# Minibinder variants against a bacterial SnoaL-like domain-containing protein

Target, a bacterial SnoaL-like domain-containing protein: MTDPILQAPALHQTLSEWWDAIIGLTLDSPQSAWDAMTAFLAEDCVLYFGGMDAPASKGIDAVIADLKKTLVYWKMLQRRVIVHGLDASATTVFATMNNHLEILGEPLDYPETEVVTFNEAGKIARYELYCDPSPIKAVFAAKHEASRSAGPSGLQPASPRTI

Starting design, a 93-residue minibinder: LREMVLSMLNGLAEEQREEAREELEEALDKYEEAKEEGGEAAKEAKEELREVIDKIGDEIVEEMEKLKKEDPEKYEKKVKNMPSPVFPYLFIS

The site spanned two helical stretches of the target, one bearing Lys68, Lys69 and Val72 and the other Lys137, Phe140 and His144, along with loop residues such as Leu27 and Pro55. The binder's third helix lay against the first stretch, offering acidic side chains to its lysines. The binder's C-terminal loop reached both stretches, while its first helix met the target near His144.

All structures and binding outcomes here were computed from models of the complex, and none was measured.

## P83T/F87Y

With P83T/F87Y, the binder was predicted to grip the target better. In the binder's loop, Pro83 had rested on target Ser147, whereas Thr83 lay against Lys143 and His144. Tyr87 kept the contact that Phe87 had made with target Lys69.

Nearby, binder Met82 reached target Leu104 and binder Pro85 reached target Tyr73. Removing a rigid proline may have let the loop settle more closely, although neither replacement was tested alone. This variant became the best design so far.

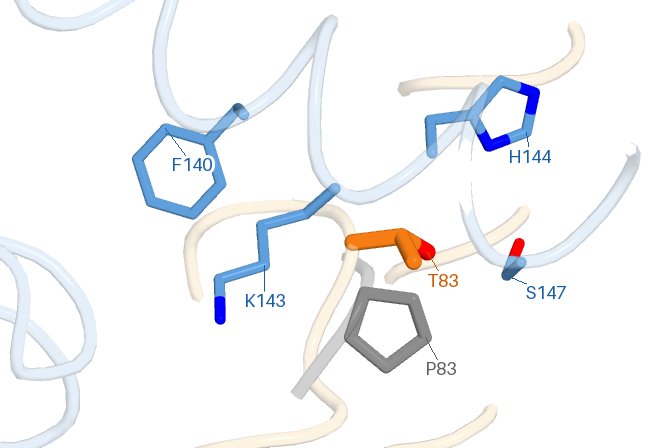
P83T, with the old side chain in gray, the new one in orange and target Phe140, Lys143, His144 and Ser147 in blue. The close-ups each come from a single predicted structure, whose polar contacts are dashed; some don't hold up in repeat predictions, and the text doesn't count them.

## M64W/P85Y

Due to M64W/P85Y, the predicted interaction was severely undermined. Binder Met64, in the third helix, had packed against target Val72, and binder Pro85 against target Tyr73 and Phe140. The variant could not be placed on the target with confidence, so its contacts were unknown. Two large aromatic side chains may have crowded these spots, and both replacements were dropped.

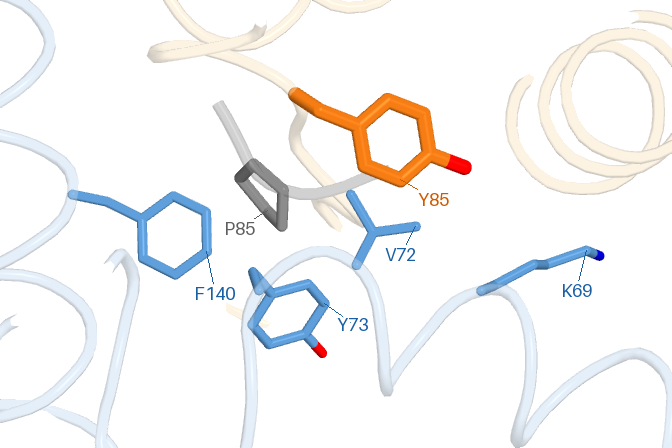
P85Y, shown with target Lys69, Val72, Tyr73 and Phe140.

## R50M/P85D

When R50M/P85D was introduced, the computed verdict for binding was a large impairment. In the third helix, Met50 retained Arg50's contact with target Pro55 but lacked its hydrogen bond to the backbone of target Asp53. Asp85 left the target's Tyr73 and Phe140 and only grazed Leu104, plausibly because a carboxylate suits an aromatic surface poorly.

The binder shifted, gaining a contact with target Tyr73 through its Tyr87 but losing those made by its Met64, Tyr75 and Lys80. The variant was set aside.

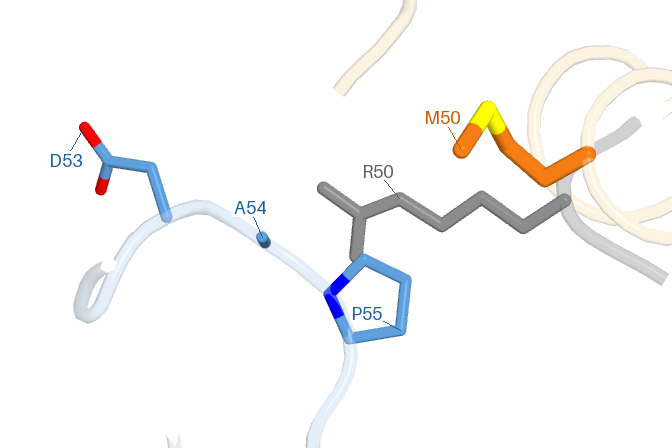
R50M, shown with target Asp53, Ala54 and Pro55.

## Y75E/S84I

Our calculations indicated that Y75E/S84I strongly disfavored complex formation. Tyr75, in the binder's fourth helix, had covered target Leu27, while Glu75 found no stable partner. In the loop, Ile84 packed against target Phe140, which Ser84 had only brushed.

The binder also lost the backbone hydrogen bond from its Lys80 to target Lys143, as well as contacts with target Leu104 and Ala54. The new hydrophobic contact apparently could not offset these losses, and the pair was not kept.

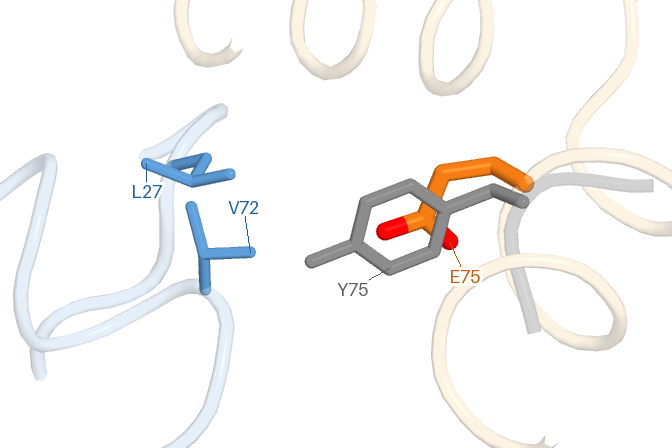
Y75E, shown with target Leu27 and Val72.

## Y75H/Y89R

With Y75H/Y89R, the binder was expected to hold the target less well. His75, smaller and more polar than tyrosine, scarcely reached target Leu27, although binder Glu65 now touched that residue. In the loop, Tyr89 had lain on target Ala54 and Pro55; Arg89 kept Pro55 and formed a salt bridge with target Asp66.

The added charge pair may have been worth less than the aromatic packing given up. The best design so far was unchanged.

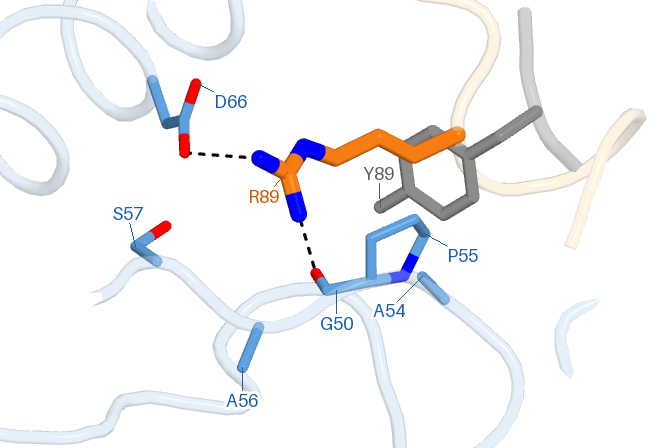
Y89R, shown with target residues including Ala54, Pro55 and Asp66.

## Y75G/T83F

Owing to Y75G/T83F, the modelled interaction was greatly weakened. Gly75 had no side chain to offer target Leu27, and Phe83 made no lasting contact where Thr83 had met target Lys143 and His144. The binder moved, and although its Tyr87 reached target Tyr73, it lost contacts with target Asp28 and Leu104 and its hydrogen bond to Lys143. Removing packing at two separate points probably loosened its seating, and both replacements were discarded.

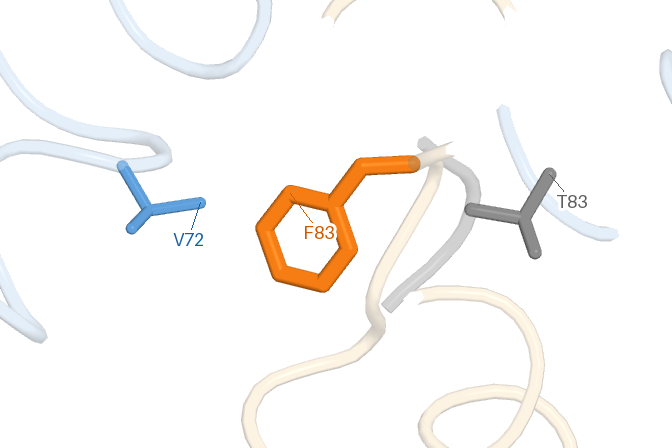
T83F near target Val72, with the old binder laid onto the new pose.

## E3L/S84M

Introducing E3L/S84M left predicted binding about the same. Glu3, in the binder's first helix, had formed a salt bridge with target Arg148, whereas Leu3 only skimmed Arg148 and His144. Met84, like the serine before it, hardly touched target Phe140, and binder Leu90 gained a contact with target Pro133.

The salt bridge therefore seemed dispensable, as exposed charge pairs often are. The variant was not adopted.

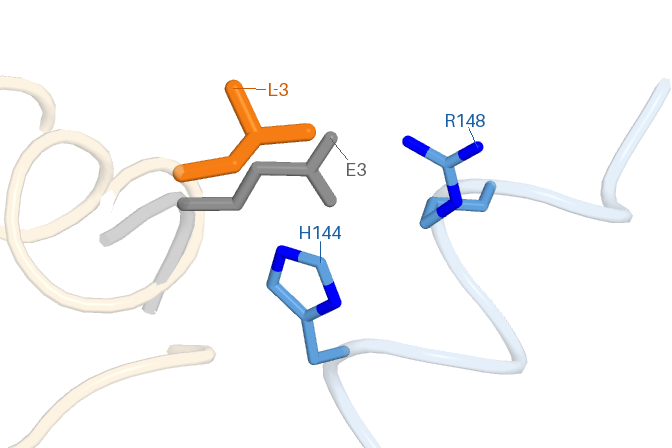
E3L, shown with target His144 and Arg148.

## D58N/S84R

Our calculations indicated that D58N/S84R disfavored binding to the target. In the third helix, Asp58's salt bridge with target Lys69 became a hydrogen bond from neutral Asn58. Arg84 made only glancing contact with target Phe140 and His144, while binder Met4 lost target His144 and binder Pro85 lost target Tyr73.

Either the weaker attraction to the lysine or the disturbed packing could have been responsible. Neither replacement was carried forward.

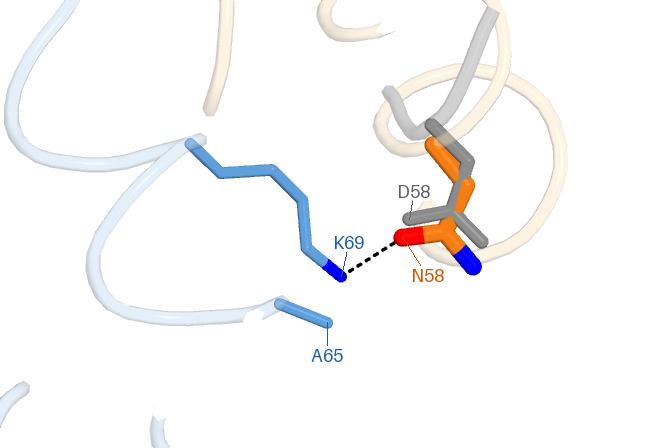
D58N, shown with target Ala65 and Lys69.

## D58E/E65F

With D58E/E65F, the binder's modelled grip on the target was essentially unchanged. Glu58 kept the negative charge but barely reached target Lys69, and binder Asp54 lost its backbone hydrogen bond to that lysine. Further along the helix, Phe65 exchanged Glu65's salt bridge with target Lys68 for packing on target Leu27 and Asp28.

Binder Tyr75 lost Leu27, so one aromatic ring may simply have stood in for another. The best design so far stayed in place.

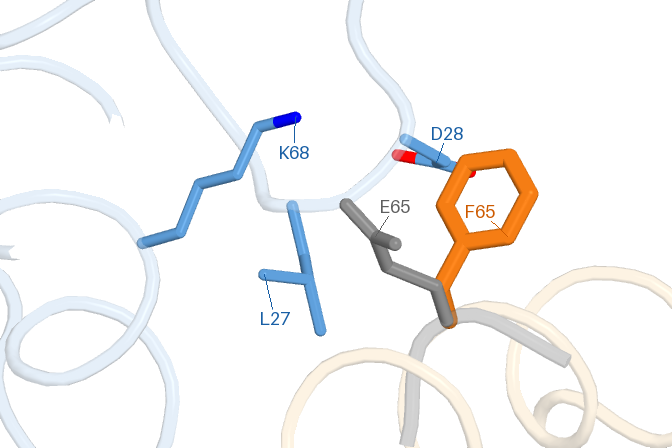
E65F, shown with target Leu27, Asp28 and Lys68.

## M4I/D54N

Due to M4I/D54N, the predicted interaction was reinforced. In the first helix, Met4 had been lying on target Phe140 and His144, and branched Ile4 sat on Ala141 and His144. In the third, Asp54 had paired with target Lys69 but also lay close to the like charge of target Asp66. Asn54 hydrogen-bonded to Lys69 without that repulsion, which may have repaid the lost salt bridge.

Binder Glu3 also gained a hydrogen bond to target His144, while binder Met82 and Leu90 reached target Tyr73 and Pro133, respectively. The two replacements were kept together in the new best design so far.

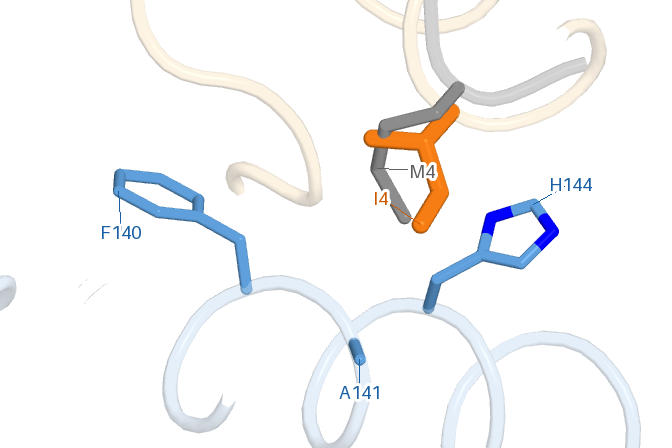
M4I, shown with target Phe140, Ala141 and His144.

## R50N/D58S

Once R50N/D58S was introduced, the forecast for binding was a severe impairment. Binder Arg50 had engaged target Pro55 and the backbone of Asp53, and binder Asp58 had paired with target Lys69. No reliable pose emerged for the variant. Shorter, neutral side chains may have weakened both attachments of the third helix at once, and the pair was dropped.

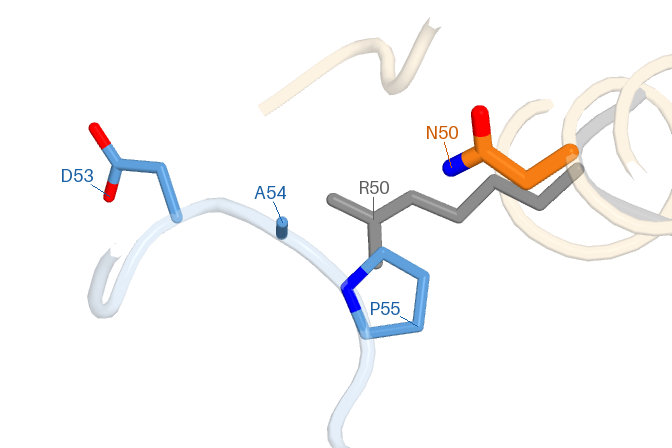
R50N near target Asp53, Ala54 and Pro55, with the variant laid onto the earlier design's pose.

## E3D/G57Y

Our calculations indicated that E3D/G57Y weighed heavily against complex formation. The shorter Asp3 lost Glu3's hydrogen bond to target His144. In the third helix, Gly57 had hardly touched target Lys69, whereas Tyr57 hydrogen-bonded to its backbone and packed against both it and Val72.

New contacts appeared with target Thr26, Tyr73 and Leu104, but binder Ile4 lost target Ala141, and binder Arg50 lost target Asp53 and Pro55. The bulky ring may have pried the helix from its seat. The variant was set aside.

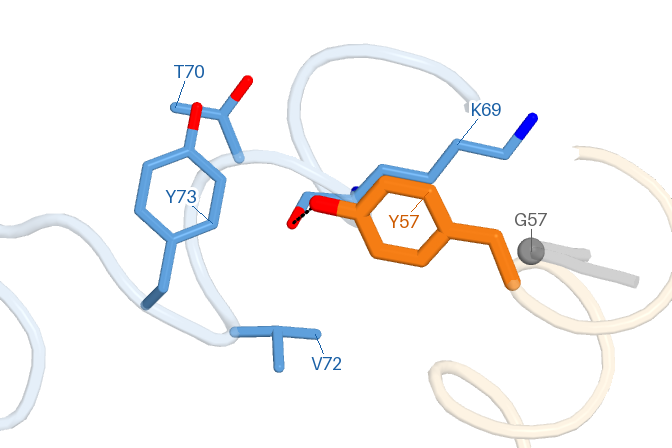
G57Y, shown with target Lys69, Thr70, Val72 and Tyr73.

## V61G/K80P

With V61G/K80P, the binder was predicted to grip the target far worse. Binder Val61 had packed against target Lys68 and Lys69, and binder Lys80 had made a backbone hydrogen bond to target Lys143. The model gave no trustworthy placement for the variant. Glycine removes side-chain packing, and both glycine and proline tend to destabilize helices, so the binder's own fold may have suffered. Neither was retained.

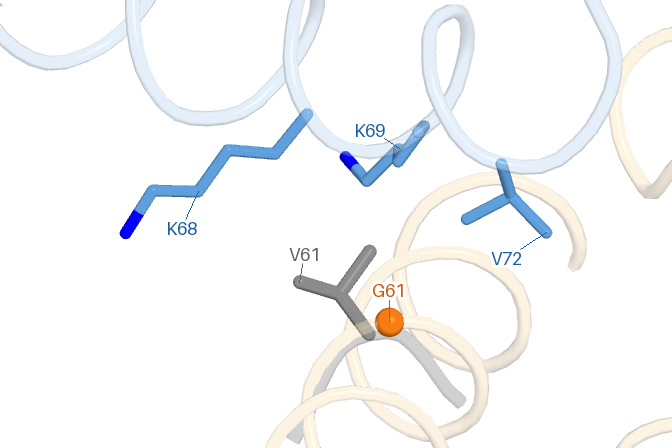
V61G near target Lys68, Lys69 and Val72, with the variant laid onto the earlier design's pose.

## R50F/L90P

As a result of R50F/L90P, the computed interaction was strengthened. Phe50 gave up Arg50's hydrogen bond to target Asp53 but stayed on target Pro55. In the loop, Pro90 kept Leu90's packing on target Pro133 and Lys137 and its backbone hydrogen bond to Lys137, while losing Ile136. Binder Glu3 lost its hydrogen bond to target His144.

The contacts alone did not explain the gain. Aromatic rings pack well on proline, and Pro90 may have stiffened the loop in a suitable shape. This variant became the best design so far.

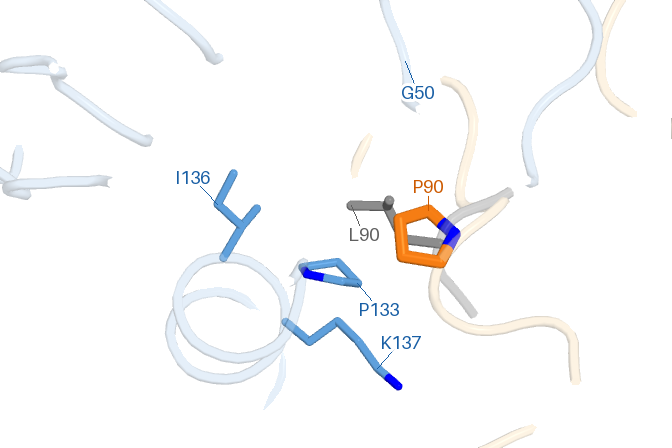
L90P, shown with target Gly50, Pro133, Ile136 and Lys137.

## I4V/P85S

When I4V/P85S was introduced, the predicted verdict was much poorer binding. The smaller Val4 lost Ile4's packing on target Ala141 and His144 and only grazed Phe140. Ser85 still touched target Tyr73 and Phe140, but binder Met82 lost Tyr73.

Reduced hydrophobic bulk and a more flexible loop could both have contributed. The variant was not kept.

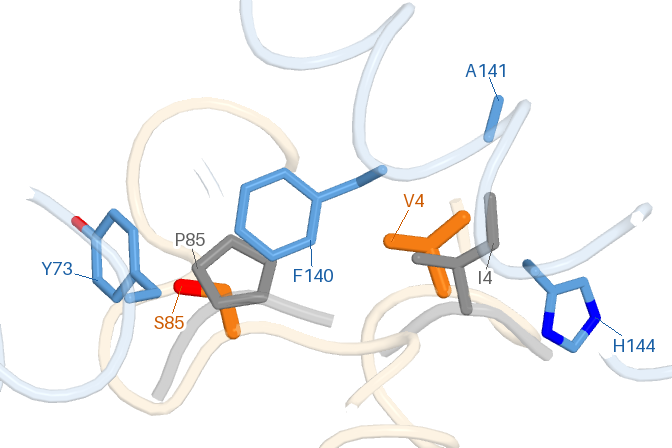
P85S and I4V, shown with target Tyr73, Phe140, Ala141 and His144.

## The final design

The best design overall carried M4I/R50F/D54N/P83T/F87Y/L90P. It was predicted to bind far better than the starting design, with a confidently modelled interface.

Final sequence: LREIVLSMLNGLAEEQREEAREELEEALDKYEEAKEEGGEAAKEAKEELFEVINKIGDEIVEEMEKLKKEDPEKYEKKVKNMTSPVYPYPFIS

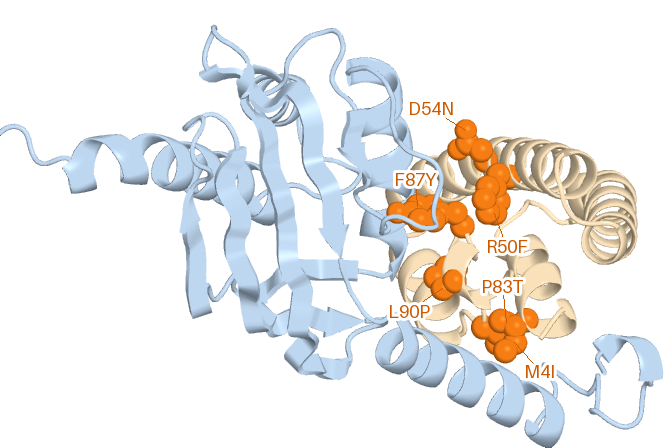
The whole final complex, with the target in pale blue, the binder in pale orange and side chains that differ from the start as orange spheres.

## What the predictions favored

Every variant changed two positions, so individual preferences remained inferences. The predictions favored a compact, largely hydrophobic binder loop, with Met82 and Pro85 against target Tyr73 and Phe140, Thr83 against target Lys143 and His144, and Pro90 and Phe91 against target Lys137. Every variant that replaced Pro85 fared far worse.

Around target Lys69, they favored neutral, hydrogen-bonding Asn54, acidic Asp58, and packing from Val61 and Tyr87 of the binder. Elsewhere, they favored binder Ile4 on target Ala141 and His144, Met64 on target Val72, aromatic Phe50 and Tyr89 on target Pro55, and an aromatic side chain such as Tyr75 on target Leu27. The salt bridges from binder positions 3 and 65 appeared replaceable.

The models argued against acidic side chains facing hydrophobic patches or target Asp66, large rings at binder positions 57, 64 and 83, and glycine or proline in place of helical contact residues. Added contacts did not by themselves improve predicted binding when established ones were lost elsewhere.